Substitutions in a minibinder against a Flavobacteriaceae recombinase domain-containing protein

The target was a recombinase domain-containing protein from Flavobacteriaceae.

Target sequence: MITETEQKQLKLLFNGHYTEDVLKILNDKNIRNRNGKPHSAPYIRMVFQGIRNNSDIEAAIWQLAEKKKQALAWKKLQKSKVFNNNTLR

Starting minibinder sequence: MSLQEQIIALIQEVGEAIGGDSTAFVSDELARALLAASDADFNAFLDQEDRIFQKMLKVFAEGSPEHRIVAEGYARFRVLKREYQQ

The two are predicted to dock like this:
Amino acid sequence: MITETEQKQLKLLFNGHYTEDVLKILNDKNIRNRNGKPHSAPYIRMVFQGIRNNSDIEAAIWQLAEKKKQALAWKKLQKSKVFNNNTLR
Amino acid sequence: MSLQEQIIALIQEVGEAIGGDSTAFVSDELARALLAASDADFNAFLDQEDRIFQKMLKVFAEGSPEHRIVAEGYARFRVLKREYQQ
């Protein structure tokens, strides 16, 4: 279950918008609800808020977090190359 | 239908309406376990679900369809919970 501290950190990383990106990850993995439909946006929000438990949705949230951190690290590296502040590659 | 079954069905109805399927809030396995549970375990479940309803009311904006569904469900839940715990 996602803790309140983790929720705060993830909200900063996601810049407030995550449900569509989480749905994309779930769809890519062919993960659906019991009715064979995509998980609902309200349900994803309830899992993020620690109100409901769902291991597949929680894993997708952490996968999204990893993707966002990798993208930021890549941007920081590209800025370092342009401005000659530091060479990390 | 027993009072326990009515409460589980209500929570599953809310789960279908905002969670996308009837098992979103209470899985079939959990439902079976709850129907076989002691009164003490069922009361613990009710107290937990009461807290969860209150959290959902804070998550969804007042005036939203989701908030209305949760508020109506919670009102019904409180009636049934009170009846069970008499």

All structures and binding effects described here were computed, and none was measured.

Mutant 1. Ala24Lys, in a loop of the binder, sent computed binding far down relative to the template, meaning the best design so far and at this point the starting sequence. The alanine had rested against target Tyr43 and hydrogen-bonded to it through the backbone. The mutant could not be placed reliably on the target, but a long, charged lysine probably fitted poorly where a methyl group had met the ring.

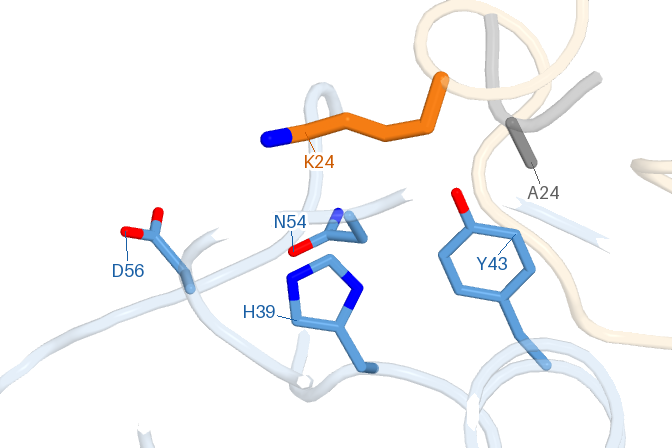
Ala24Lys is overlaid on the template's pose near target His39, Tyr43, Asn54 and Asp56, with the old side chain gray, the new one orange and target residues blue. Here and below, any dashes link polar atoms that lie close in one sampled model; some don't hold up in repeat predictions, and the text doesn't count them.

Mutant 2. With Thr23Trp, one position earlier in the loop, the design was predicted to bind much more weakly. Threonine had lain against target Arg34. Although tryptophan can stack on arginine, no dependable bound structure emerged, so the cause of the loss remained uncertain.

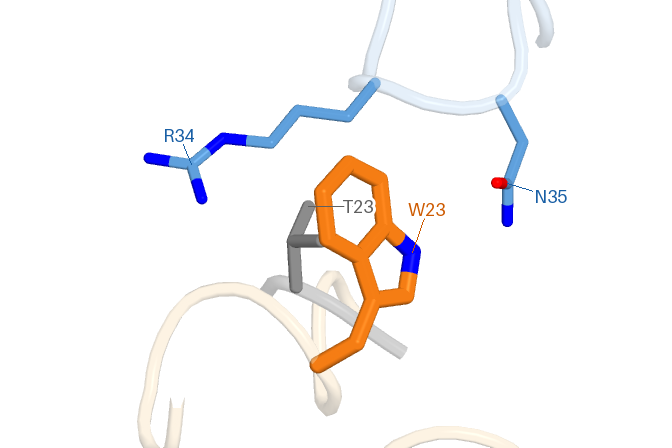
Thr23Trp is shown beside target Arg34 and Asn35.

Mutant 3. Predicted affinity decreased with the loop substitution Phe25Asp. The phenyl ring had touched target Tyr43, Met46 and Arg52, all of which offer good surfaces to an aromatic group. The mutant's binding mode was unresolved, but a short carboxylate presumably could not replace that broad contact.

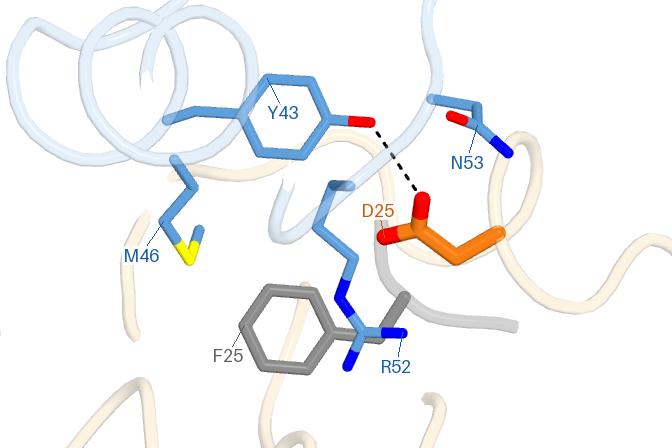
Phe25Asp is shown with target Tyr43, Met46, Arg52 and Asn53.

Mutant 4. Asp21Tyr, in the same loop, was predicted to be very harmful. Aspartate had fitted against target Asn33 and Arg34 and formed a hydrogen bond to the Arg34 backbone. Tyrosine gave no trustworthy complex, perhaps because its ring could not reproduce the close approach of a short polar group.

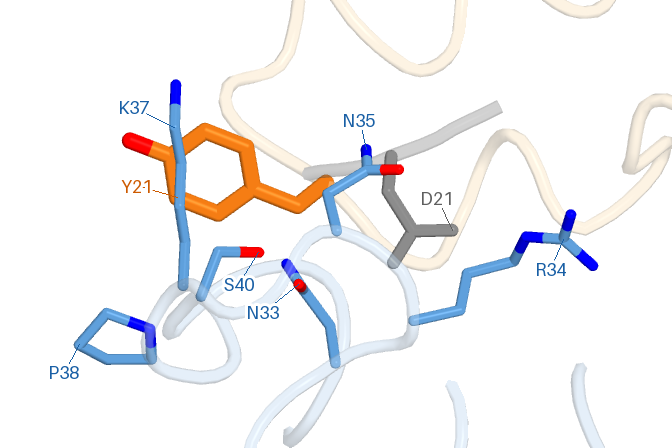
Asp21Tyr appears among target Asn33, Arg34, Asn35, Lys37, Pro38 and Ser40.

Mutant 5. Computed binding went down with Gly20Ser. The backbone of this loop glycine had hydrogen-bonded to target Asn33 and Asn35, whereas the serine mutant had no well-defined position on the target. Glycine permits tight approaches and backbone angles that other residues resist, and either property may have mattered.

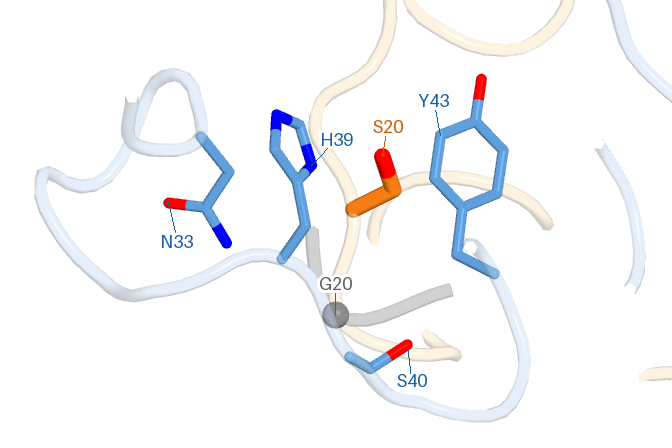
Gly20Ser is shown near target Asn33, His39, Ser40 and Tyr43.

Mutant 6. Ile18Phe, in the binder's first helix, left predicted affinity about the same. Phenylalanine preserved the backbone hydrogen bond to target Ser40 and the contact with Met46, and also reached Pro42. Meanwhile, the backbone hydrogen bond to target Asn33 passed from binder Gly20 to Gly19. The site apparently had room for a larger hydrophobic group without rewarding it, and the substitution was not kept.

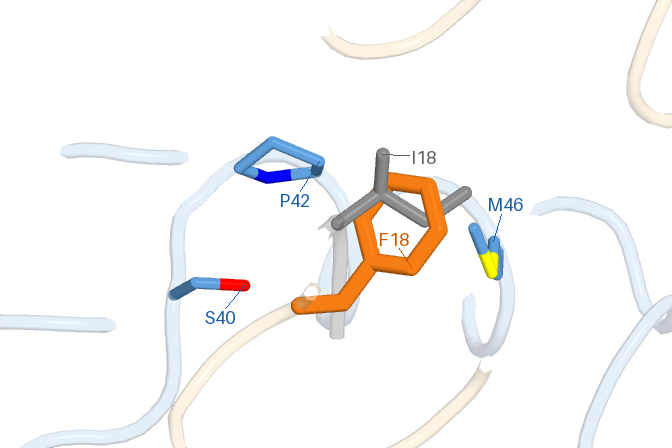
Ile18Phe is shown with target Ser40, Pro42 and Met46.

Mutant 7. The Gly20Ala mutant was predicted to bind more weakly. No reliable structure showed what became of the loop's hydrogen bonds to target Asn33 and Asn35. Since alanine and serine had both fared poorly, the likely difficulty was the presence of even a small side chain, whatever its polarity.

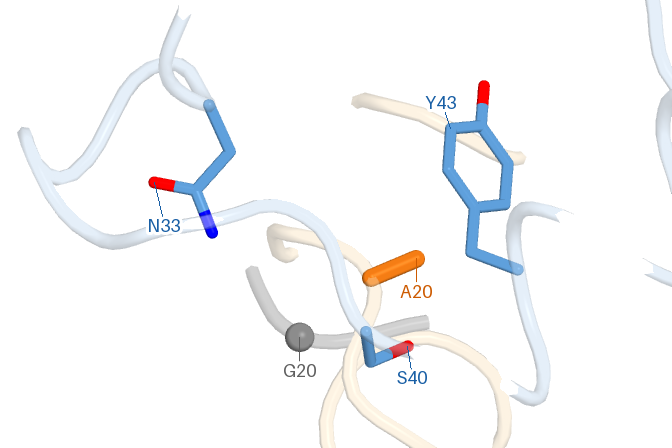
Gly20Ala appears beside target Asn33, Ser40 and Tyr43.

Mutant 8. Glu66Leu, in the fourth helix, brought a large decrease in predicted affinity. Glutamate had leaned on target Pro42, and with leucine the complex could not be modelled with confidence. Leucine would ordinarily suit a nonpolar proline ring, so this contact did not explain the result.

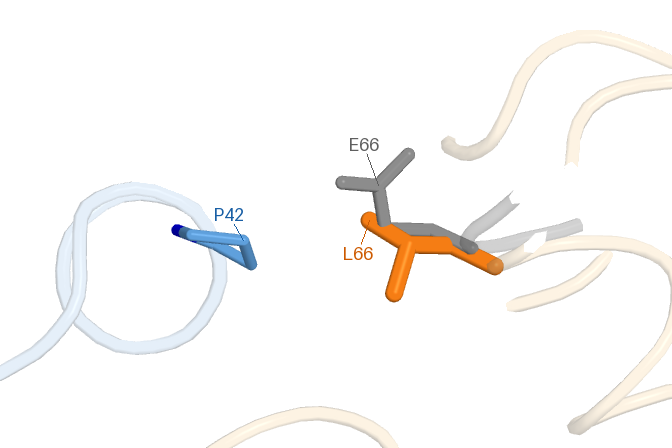
Glu66Leu is shown next to target Pro42.

Mutant 9. Computed binding fell steeply with Ile18Gly. The substitution removed the side chain that had met target Met46, and the binder's placement became uncertain. Given that phenylalanine had been tolerated, the position seemed to need hydrophobic bulk, better support for the first helix than flexible glycine provides, or both.

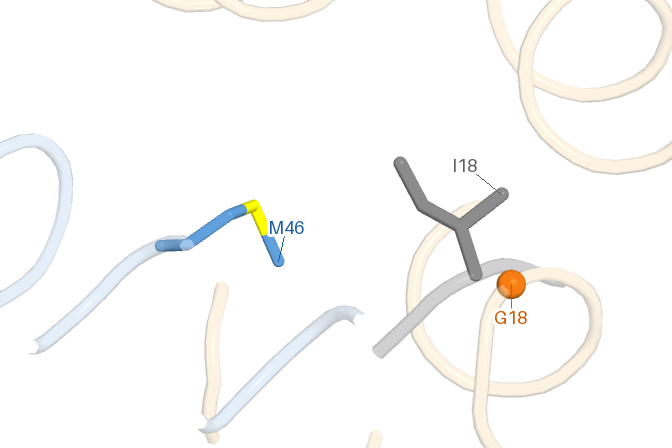
Ile18Gly is shown beside target Met46.

Mutant 10. With Gly19Asp, in the first helix, the design was predicted to bind far more tightly. Glycine had only grazed target Ser40, Tyr43 and Met46. Aspartate hydrogen-bonded to target His39 and to both the side chain and backbone of Ser40, and it nestled against His39 and Tyr43. Its own backbone took over the bond to target Asn33 from binder Gly20, while binder Ile18 gained contacts with target Pro42 and Tyr43. A short carboxylate appeared well suited to this underused cluster of hydrogen-bond donors. The mutant became the template.

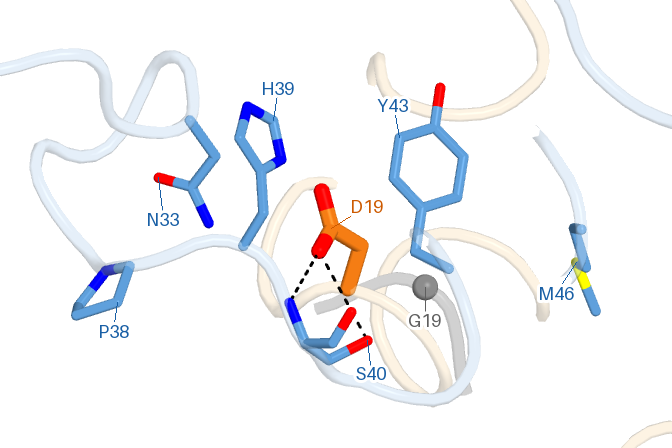
Gly19Asp appears among target Asn33, Pro38, His39, Ser40, Tyr43 and Met46.

Mutant 11. On the new template, Asp21Gln was predicted to be strongly harmful. Glutamine still touched target Asn33 and hydrogen-bonded to the Arg34 backbone, but it no longer packed against Arg34. Together with the tyrosine result, this suggested that aspartate's short reach or its negative charge near the arginine mattered beyond the hydrogen bond alone.

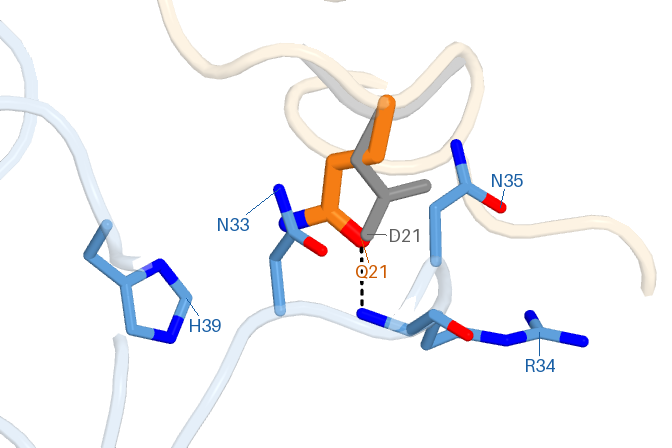
Asp21Gln is shown with target Asn33, Arg34, Asn35 and His39.

Mutant 12. Predicted affinity increased with Met56Ala, in the third helix. The binder's methionine had pressed against target Met46, whereas alanine only brushed Met46 and Ile51. Binder Ile52 gained packing against target Ile51 and Arg52, and binder Ile18 lost its contact with target Met46. Trimming the side chain may have relieved crowding and let the helix settle more favorably. The substitution was carried forward alongside Gly19Asp.

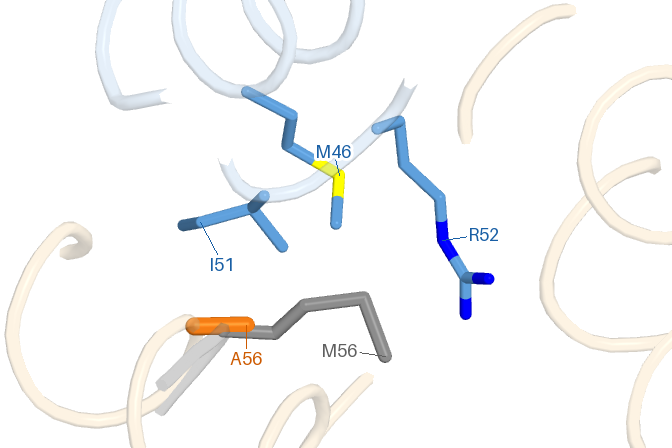
Met56Ala is shown near target Met46, Ile51 and Arg52.

Mutant 13. Ala24Val was predicted to be harmless, though it offered no gain and was not retained. Valine stayed against target Tyr43, but the backbone hydrogen bond to that residue disappeared. The bond therefore seemed dispensable in this setting, and the contrast with lysine pointed to a preference for a compact, nonpolar side chain.

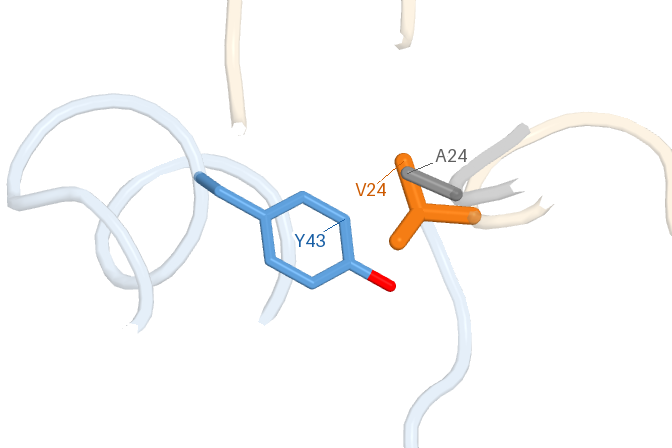
Ala24Val appears next to target Tyr43.

Mutant 14. Phe25Asp, repeated on the template carrying Asp19 and Ala56, drove computed binding sharply down. The ring that had spanned target Tyr43, Met46 and Arg52 was gone, and again no convincing complex formed in the model. The gains elsewhere had evidently not made this packing redundant.

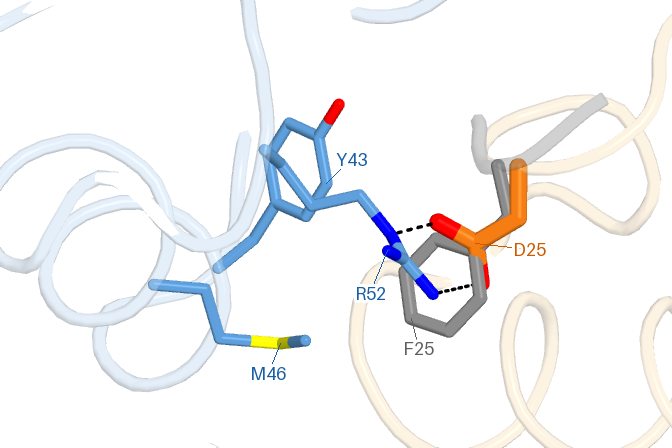
Phe25Asp is shown with target Tyr43, Met46 and Arg52.

Mutant 15. The Phe25Asn mutant was predicted to bind far more weakly. Asparagine touched target Arg52 and formed a hydrogen bond to it, but lost Tyr43 and Met46. Because a neutral amide had suffered as the carboxylate had, missing hydrophobic surface was a better explanation than unwanted charge.

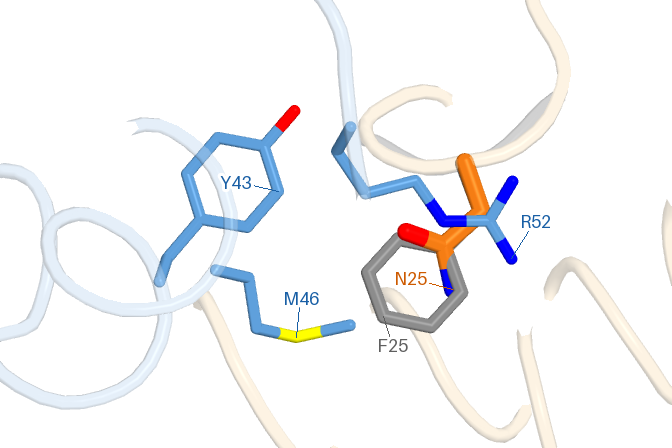
Phe25Asn appears beside target Tyr43, Met46 and Arg52.

Mutant 16. Computed binding went up with Ile52Asn, in the third helix. Isoleucine had contacted target Ile51 and Arg52, while asparagine kept only Ile51, and binder Val59 also lost its contact with target Ile51. A polar side chain may have been more comfortable near the charged arginine, but the contacts themselves did not account for the gain. Asn52 joined Asp19 and Ala56 in the template.

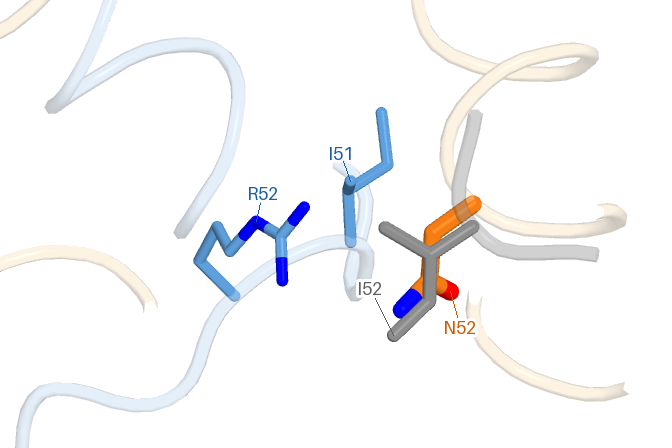
Ile52Asn in the binder is shown with target Ile51 and Arg52.

Mutant 17. Lys55Gln, a turn further along that helix, made little difference to predicted affinity. Glutamine maintained the hydrogen bond to the backbone of target Gln49 and the contact with Ile51, giving up only the packing against Gln49. A long hydrogen-bond donor thus appeared sufficient, with or without a positive charge. The template kept its lysine.

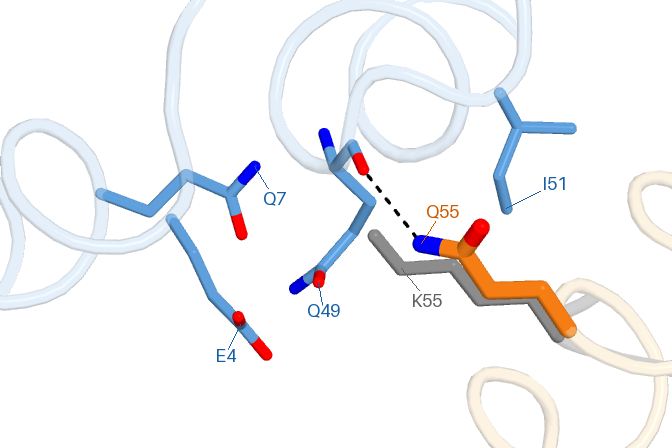
Lys55Gln is shown near target Glu4, Gln7, Gln49 and Ile51.

Mutant 18. Computed binding held roughly steady with Glu66Pro, which was not adopted. Proline sat against target Pro42 as glutamate had. A carboxylate was apparently unnecessary here, at least in this template, so the earlier loss with leucine could not simply be attributed to removal of the charge.

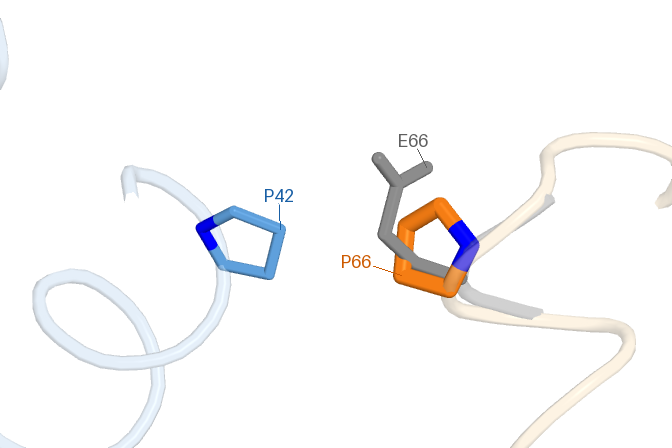
Glu66Pro appears beside target Pro42.

Mutant 19. The Thr23Tyr mutant was predicted to bind about as tightly as the template, which stayed unchanged. Threonine by now made only glancing contact with target Arg34. Tyrosine lay against that arginine, but binder Asp21 lost its hydrogen bond to the Arg34 backbone, and the two effects may have cancelled. Tryptophan had been tested on a different template, so ring size alone could not be blamed for the difference between them.

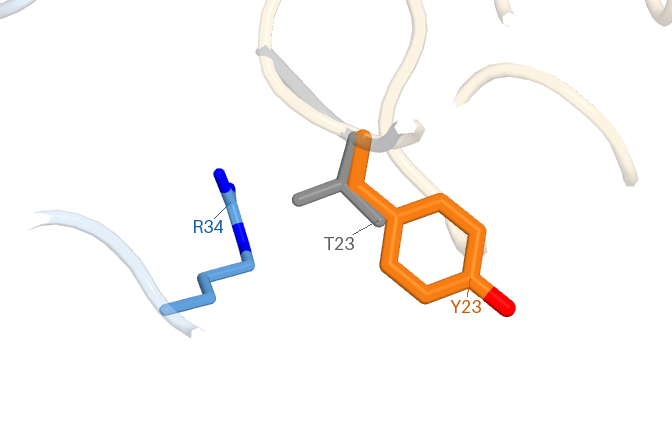
Thr23Tyr is shown next to target Arg34.

The best design overall was mutant 16, which combined Gly19Asp, Met56Ala and Ile52Asn. It was predicted to bind far more tightly than the starting minibinder, and its interface was modelled with confidence.

Final sequence: MSLQEQIIALIQEVGEAIDGDSTAFVSDELARALLAASDADFNAFLDQEDRNFQKALKVFAEGSPEHRIVAEGYARFRVLKREYQQ

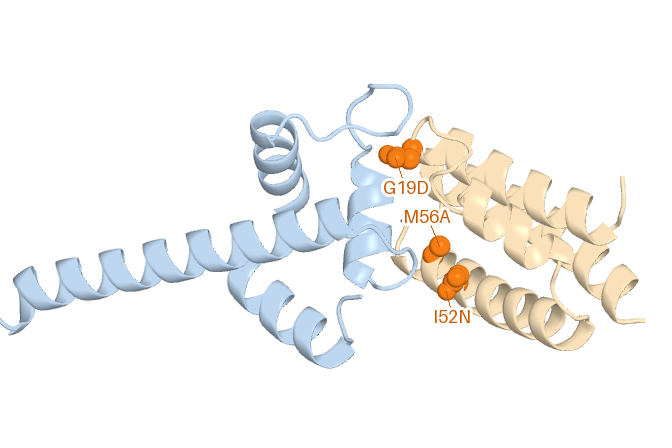
The final complex is shown with the target pale blue, the binder pale orange and the side chains that differ from the start as orange spheres.

Taken together, the predictions favored an interface carried mainly by binder positions 18 to 25. Its polar part called for aspartate at 19, facing target His39 and Ser40, glycine at 20, bonded through its backbone to target Asn35, and aspartate at 21, beside target Asn33 and Arg34. Its nonpolar part called for a substantial hydrophobic residue at 18, near target Pro42 and Tyr43, a compact one at 24, against target Tyr43, and phenylalanine at 25, across target Tyr43, Met46 and Arg52.

In the binder's third helix, the predictions preferred small alanine to methionine at 56 and polar asparagine to isoleucine at 52, even though each made less direct contact. Either lysine or glutamine served at 55 as a donor to the backbone of target Gln49. The choices to avoid were glycine at 18, a side chain at 20, larger neutral residues at 21, lysine at 24 and small polar residues at 25. Tryptophan at 23 and leucine at 66 were also disfavored, for less clear reasons. The largest predicted gain came from placing a short hydrogen-bond acceptor where the binder had scarcely engaged the target's polar groups.